# Nanobody variants against endoribonuclease L-PSP

Target, endoribonuclease L-PSP from Pseudomonadota: MFISGQVAMKENGEIEAGGIEAQTRKTMENLIAALALADCTLDDVAKVGVWLDDPRDFWTFNRVYASYFPNGGPARSTVRSQIMVDAKVEIDAVVYKPLG

Starting nanobody, numbered sequentially rather than by an antibody scheme: QVQLQESGGGLVQAGGSLKLSCTASGLTFYENGSGWFRQIARKKREFVASIKPGDGSTNYLDSVKGRFIISRDDAKNTLYLQMNSLKPEDTAVYYCAALPRVVREGSLFIQLYWGQGTQVTVSS

Predicted starting complex, target first:
């Protein structure tokens, strides 16, 4: 299962106004909500793609991101790229949950 | 334009029941993932229940399992949450949410859609 790229979009459709820390948290919470609708959690994520608008945000982004994976996380590609909306970070996910 | 509208909230005594409804336009619950979230005051929005597109497989937050029942009426394009044995800790704003079907990998931007919320207050 593939989860389309998530950005720090608030429930009203506007992008979170804060810096990279606030936007990473909102993006991760949006990803978690999308996973939950598919009966999945972050533990089911096999790979993550990350697009950062500003490479100078990397270490702050990474500290916040890593807090969601206290036991280590999935494989991740992180690149610098302008995002198609006015957002500091975009995250997509590949999910694998075998049927028991 | 995707629009979700919740209804059915209100004040209820502990042990009571409420049934929430969510109507949708611009997408169908049969084809798209959907569910209910809630926001307890000063806390992050938390998952409550989901129902999968098509076959209607359900999943629940552990603390509501056995008390809450999610269901769907595909003819009315309406999502329901039957809440039984309500407790004061269930007091929250309840939100209907839908995730459009993912059609392609990569950087295609698809977001969750949310309703405006309906308040449920459970008095002790």
């Amino acid at each position: 299962m593939f989860i389309s790229g998530q950005v720090a979009m608030k429930e009203n459709g506007e992008i979170e106004a804060g810096g990279i820390e606030a936007q990473t948290r909102k993006t991760m919470e949006n990803l978690i909500a999308a996973l939950a609708l598919a009966d999945c959690t972050l533990d089911d994520v096999a790979k993550v793609g990350v697009w950062l608008d500003d490479p100078r945000d990397f270490w702050t982004f990474n500290r916040v991101y890593a807090s969601y994976f206290p036991n280590g996380g999935p494989a991740r590609s992180t690149v610098r790229s302008q995002i198609m909306v006015d957002a500091k970070v975009e995250i997509d996910a590949v999910v694998y949950k075998p049927l028991g | 334009q995707v629009q979700l509208q919740e209804s059915g909230g209100g004040l209820v005594q502990a042990g009571g029941s409420l049934k929430l409804s969510c109507t949708a336009s611009g997408l169908t619950f049969y084809e798209n993932g959907s569910g209910w979230f809630r926001q307890i005051a000063r806390k992050k929005r938390e998952f409550v229940a989901s129902i999968k597109p098509g076959d209607g497989s359900t999943n629940y937050l552990d603390s509501v399992k056995g008390r809450f029942i999610i269901s769907r009426d595909d003819a009315k394009n309406t999502l329901y949450l039957q809440m039984n044995s309500l407790k004061p800790e269930d007091t929250a704003v309840y939100y209907c949410a839908a995730l459009p079907r993912v059609v392609r990998e990569g950087s295609l931007f698809i977001q969750l859609y949310w309703g405006q919320g309906t308040q449920v207050t459970v008095s002790s």

All structures here are modeled, and every binding effect is a prediction drawn from them.

## 1. S34F, E105I and F109H

Calculations indicate that S34F, E105I and F109H together disfavor complex formation, so the starting design remains the incumbent. Binder Phe109, in CDR3, lies against target Val7 and Met9, a nonpolar surface that may suit histidine less. The variant cannot be placed reliably, leaving its contacts unknown.

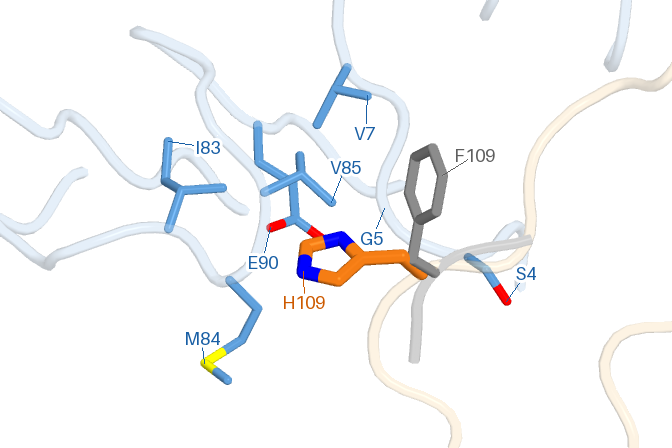
F109H near target Ser4, Val7 and Met84, with the old side chain gray, the new one orange and target residues blue. In every panel, a dashed line is a polar contact in that particular model; the text follows the consensus of the predictions, so the two can differ.

## 2. G35D and F109L

For G35D with F109L, predicted binding is greatly weakened relative to the incumbent, and no dependable pose emerges. Leucine keeps binder position 109 hydrophobic, but aspartate introduces bulk and charge in CDR1, where Gly35 grazes target Leu37. Either mutation could be responsible.

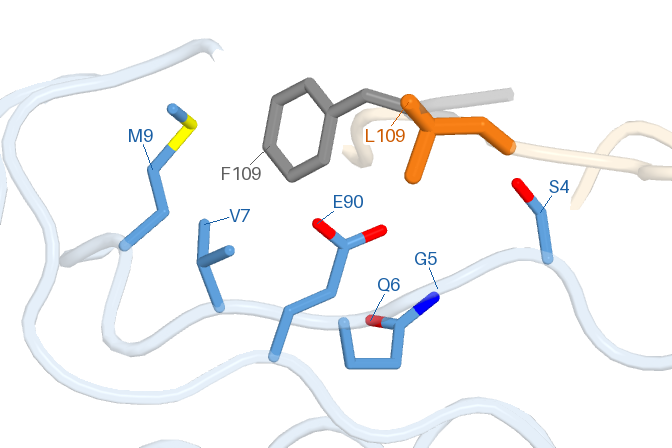
F109L overlaid on the incumbent's pose near target Val7 and Met9.

## 3. S50M, A98W and L108H

Applied together, S50M, A98W and L108H are predicted to be roughly neutral and are not retained. In CDR2, Met50 keeps serine's contact with target Leu37 and also reaches Asp39, which gains a salt bridge from binder Lys52. Trp98 remains peripheral, while binder position 108 loses its backbone hydrogen bond to target Ser4. Gains and losses may cancel.

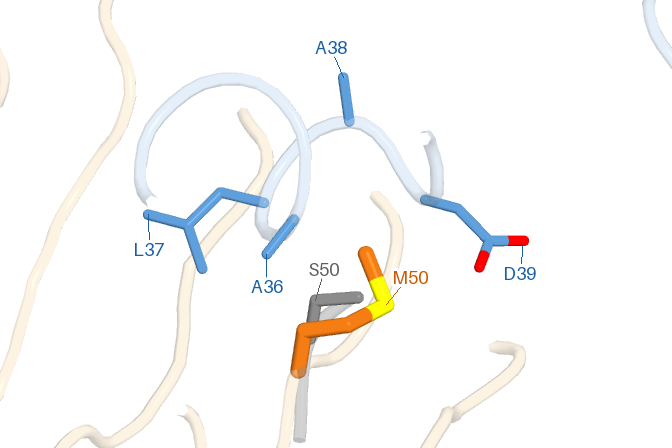
S50M beside target Leu37 and Asp39.

## 4. G35I, L99K and V102I

With G35I, L99K and V102I, the nanobody is expected to bind far less avidly. Binder Leu99 rests against Ala34 on the target helix, where a charge is plausibly unwelcome, and Gly35 again gives way to a larger residue. The pose is too uncertain to separate these effects.

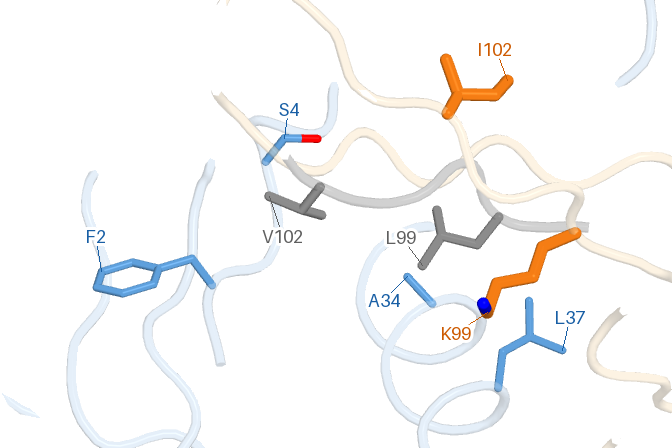
L99K and V102I with target Phe2, Ala34 and Leu37.

## 5. V102I and Q111R

Calculations indicate that V102I with Q111R is about neutral toward complex formation, and the incumbent stays. Binder position 102 has no persistent target contact as either residue, and Arg111 meets target Met9 as glutamine did. This tolerance suggests that V102I was not the main problem in variant 4.

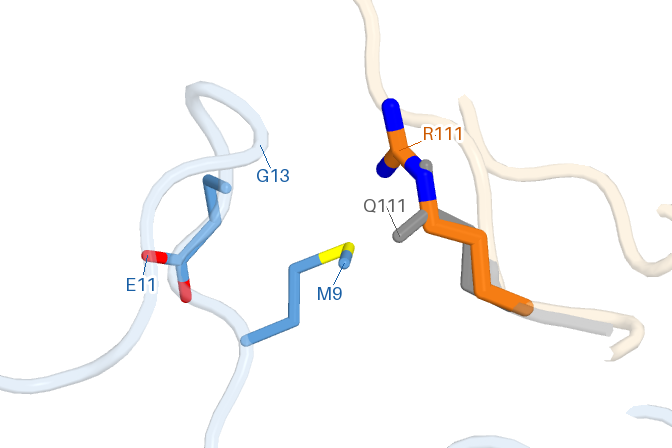
Q111R near target Met9 and Glu11.

## 6. K52D, S107P and I110V

For K52D, S107P and I110V, predicted binding is weakened, with no reliable pose. K52D puts a negative charge near target Asp39. Proline may constrain CDR3 close to binder Ile110, whose backbone hydrogen-bonds to target Ser4 and Gln6. Both are possible liabilities, while I110V merely shortens a hydrophobic side chain.

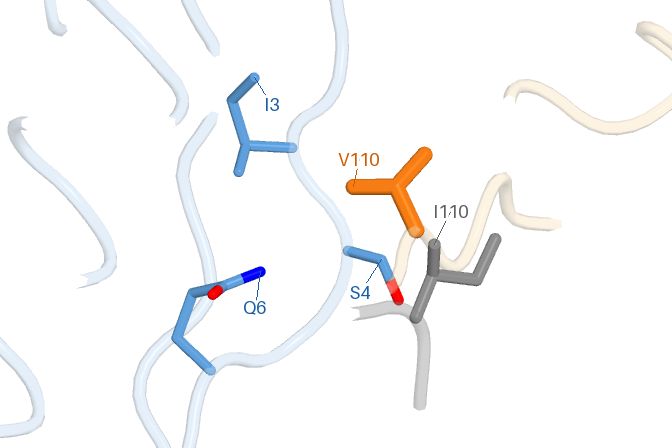
I110V overlaid on the incumbent's pose near target Ile3, Ser4 and Gln6.

## 7. S34E, L99Y and E105G

The combination of S34E, L99Y and E105G is predicted to be detrimental to binding. The pose shifts, and binder position 99 trades target Ala34 for Leu37. Binder Arg45, Lys52 and Tyr95 gain interactions, but binder Ser50, Asn59 and Phe109 lose packing against target Leu37, Asp39 and Val7, respectively. The losses apparently dominate.

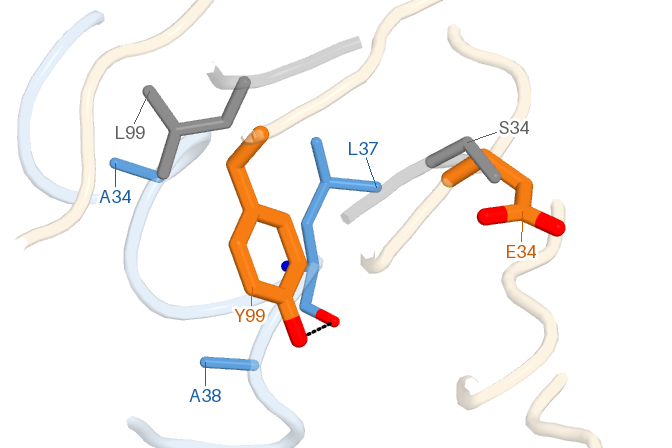
L99Y and S34E near target Ala34 and Leu37.

## 8. A98K and S107W

With A98K and S107W, the model expects less avid binding. Lys98 only skims target Leu37, as alanine did, and Trp107 brushes target Phe2 instead of Glu90. The pose shifts with the same surrounding gains and losses as in variant 7, so the added bulk seems to rearrange the interface without supplying useful contact.

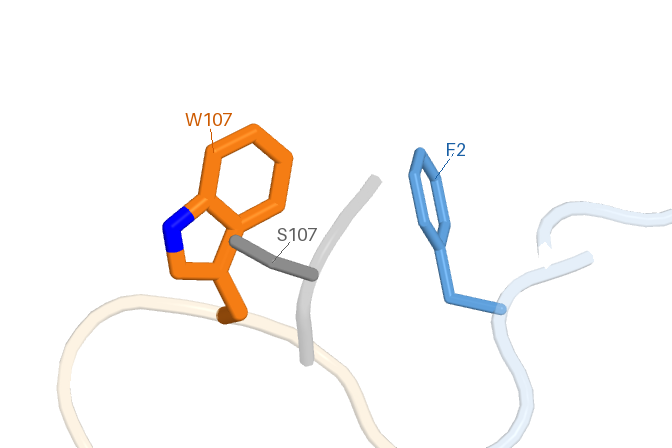
S107W near target Phe2, with the incumbent overlaid on the variant's pose.

## 9. G33N and L108E

Calculations indicate that G33N with L108E favors complex formation, making this variant the incumbent. In CDR1, Asn33 settles against target Leu37, which glycine scarcely reached, while position 108 gives up its backbone bond to target Ser4. In the shifted pose, binder Leu99 also meets Leu37, Arg45 hydrogen-bonds to the target Glu29 backbone, and Tyr95 contacts target Glu11. Those last two gains also appeared in variants 7 and 8, so fuller coverage of Leu37 is the likelier explanation.

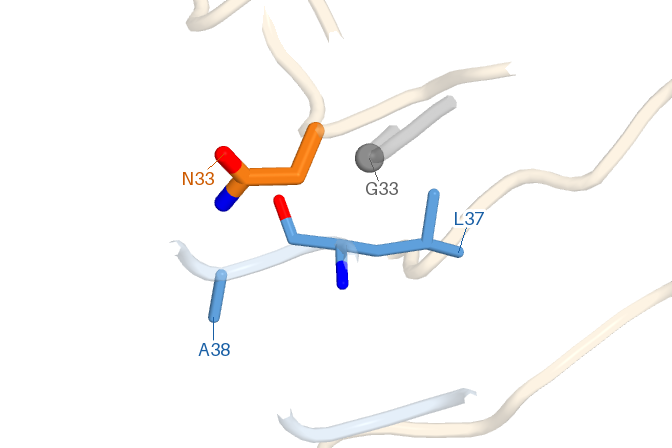
G33N beside target Leu37 and Ala38.

## 10. A98F and F109N

For A98F with F109N, predicted binding is weakened relative to the new incumbent. Phe98 makes only glancing contact with target Leu37. Binder Phe109 now lies against target Ser4, and the smaller, polar asparagine largely surrenders that contact. Binder Arg45 also loses its hydrogen bonds to target Glu29 and Asn30.

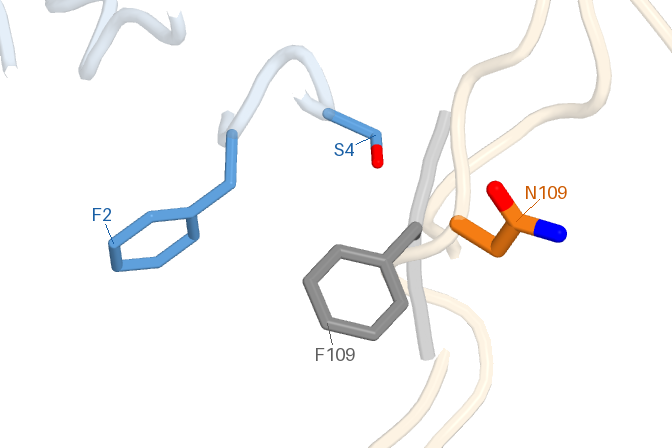
F109N near target Phe2 and Ser4.

## 11. G35L, R104N and L112S

Together, G35L, R104N and L112S are predicted to be strongly detrimental, and the complex cannot be modeled confidently. Binder Leu112 loosely borders target Asn30, Ala33, Ala34 and Leu37, so serine would remove nonpolar cover from this helix face. Crowding at binder position 35 is another candidate.

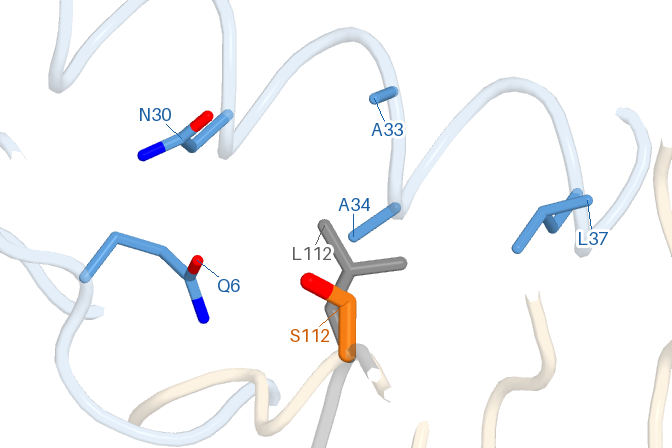
L112S overlaid on the incumbent's pose near target Asn30, Ala33, Ala34 and Leu37.

## 12. N59R, A98F and L99W

With N59R, A98F and L99W, the nanobody is expected to bind much less avidly. Arginine could pair with target Asp39, but it replaces an asparagine already hydrogen-bonded there. Two adjacent aromatics may also overfill the space where binder Leu99 meets target Ala34 and Leu37. No trustworthy pose is available to check either idea.

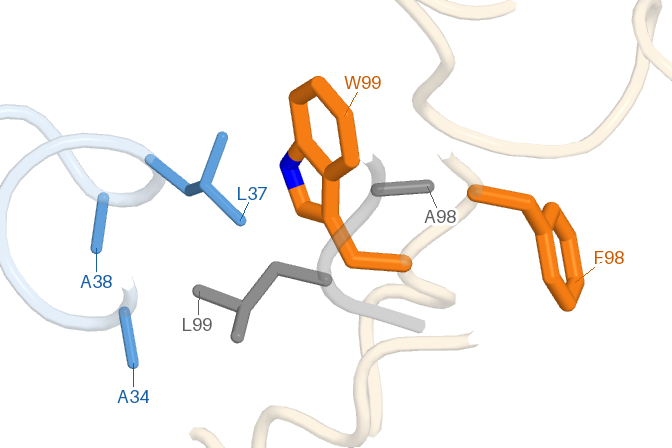
L99W and A98F near target Ala34, Leu37 and Ala38.

## 13. N33M and L99K

Calculations indicate that N33M with L99K disfavors complex formation. Met33 keeps target Leu37 and adds Ala38, but Lys99 retains only Ala34 and loses Leu37. The pose shifts, and binder Arg45 loses its hydrogen bonds to the target helix. New contacts from binder Phe109 and Ile110 apparently fail to compensate.

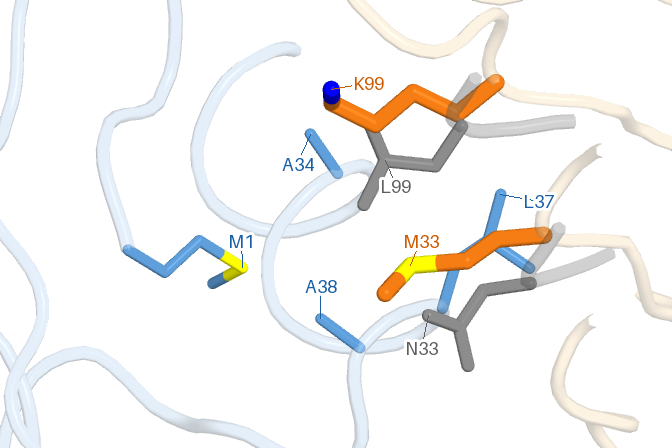
L99K and N33M near target Ala34, Leu37 and Ala38.

## 14. N33Q, S50I and L112F

For N33Q, S50I and L112F, predicted binding is sharply weakened, with no credible pose. All three enlarge binder side chains around target Leu37, which may crowd the helix. Size alone at position 50 is an unlikely cause, since variant 3 accommodated methionine there.

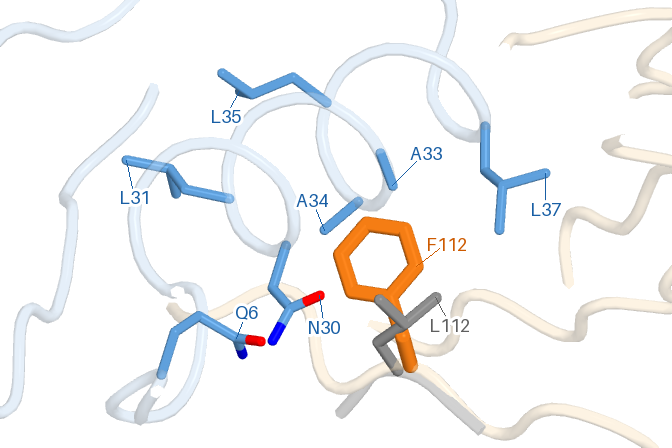
L112F overlaid on the incumbent's pose near target Asn30, Ala34 and Leu37.

## 15. F109V and I110A

Applied together, F109V and I110A are predicted to benefit binding, and both carry forward. Val109 keeps target Ser4 and adds Phe2. Ala110 loses isoleucine's packing against Phe2 but retains target Met1 and the backbone-to-backbone hydrogen bonds with Phe2 and Ser4. Binder Gln111 also gains contact with Ser4, although Ser50 leaves target Leu37. Smaller side chains may let CDR3 fit the target's N-terminal strand more closely.

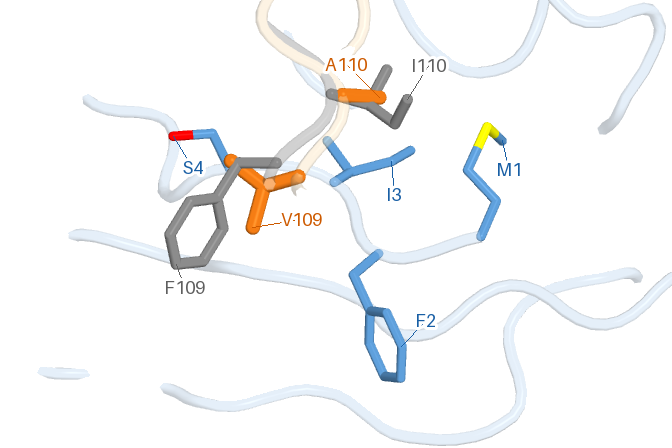
I110A and F109V along target Met1 to Ser4.

## 16. P53G, A110V and Q111D

With P53G, A110V and Q111D, the model expects more avid binding, and this variant becomes the incumbent. Val110, whose branched shape suits strands, preserves the backbone pairing and adds target Ile3. Asp111 hydrogen-bonds to target Gln6, whereas glutamine bonded to Ser4. Binder position 53 stays clear of the target. Binder Asn33 gains a hydrogen bond to the target Leu37 backbone, while Lys52 loses its salt bridge to target Asp39. No mutation can be credited individually.

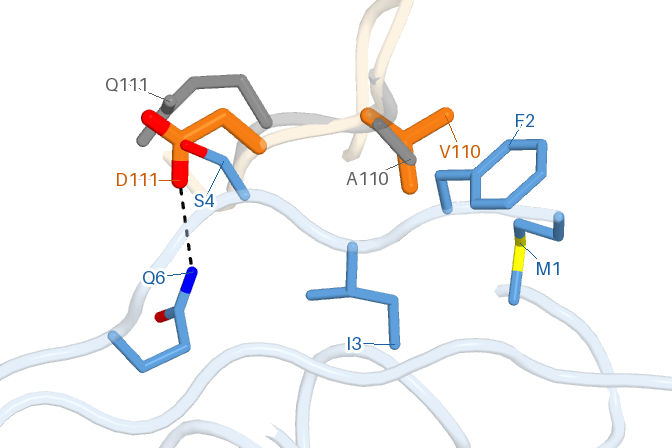
A110V and Q111D beside target Met1, Ile3, Ser4 and Gln6.

## 17. G35A, S50A and L112R

Calculations indicate that G35A, S50A and L112R strongly disfavor complex formation, leaving no dependable pose. Arginine brings charge where binder Leu112 fits against target Asn30 and Ala34, and S50A trims a side chain touching target Leu37. This variant and the earlier Gly35 replacements all fare very poorly, suggesting little room there, although each includes other mutations.

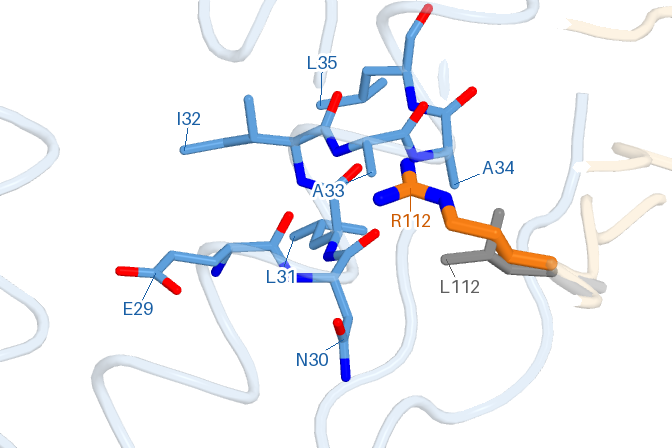
L112R overlaid on the incumbent's pose near target Asn30, Ala33 and Ala34.

## 18. R101F, V109N and V110A

For R101F, V109N and V110A, predicted binding is greatly weakened relative to the incumbent. Phe101 gains target Met1, but Asn109 loses target Phe2, Ala110 loses target Ile3, and binder Asp111 exchanges its bond to target Gln6 for one to Ser4. The backbone pairing survives, which suggests that nonpolar packing along the strand matters too.

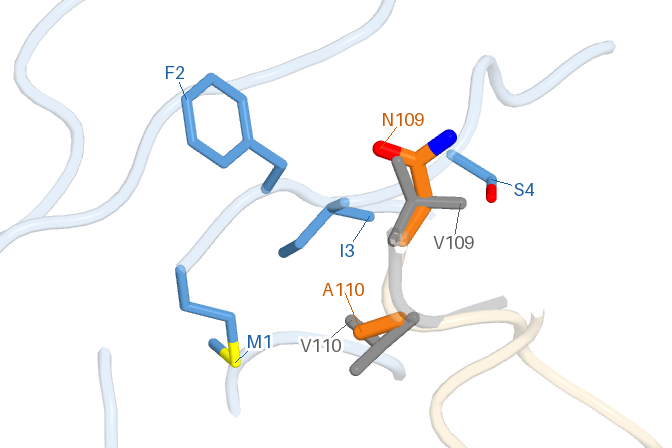
V110A and V109N along target Met1 to Ser4.

## Final design and target preferences

Variant 16 is the best overall, with a confidently modeled interface and far better predicted binding than the start. It carries G33N, P53G, L108E, F109V, I110V and Q111D.

Final sequence: QVQLQESGGGLVQAGGSLKLSCTASGLTFYENNSGWFRQIARKKREFVASIKGGDGSTNYLDSVKGRFIISRDDAKNTLYLQMNSLKPEDTAVYYCAALPRVVREGSEVVDLYWGQGTQVTVSS

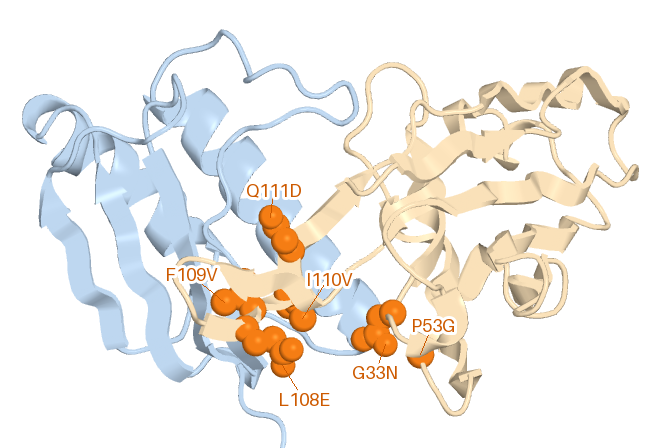
The final complex, with the target pale blue, the binder pale orange and the mutated side chains as orange spheres.

The predictions favor a binder that covers two target surfaces. Along the N-terminal segment, they favor compact hydrophobic residues at binder positions 109 and 110, backbone pairing with target Phe2 and Ser4, and a hydrogen-bonding residue such as Asp111 facing target Gln6.

On the helix, target Ala33, Ala34, Ala36 and Leu37 are best covered by binder Phe37, Phe47, Leu99, Leu112 and Trp114, with modestly sized Asn33 and Ser50 beside Leu37. At the edges, binder Arg45 pairs with target Glu11 and hydrogen-bonds to Glu29 and Asn30, while binder Asn59 engages target Asp39.

The predictions disfavor replacing binder Gly35, Leu99 or Leu112, or putting polar residues at position 109, and added bulk at position 98 shows no benefit. These cautions rest on combined mutations, so each remains an inference.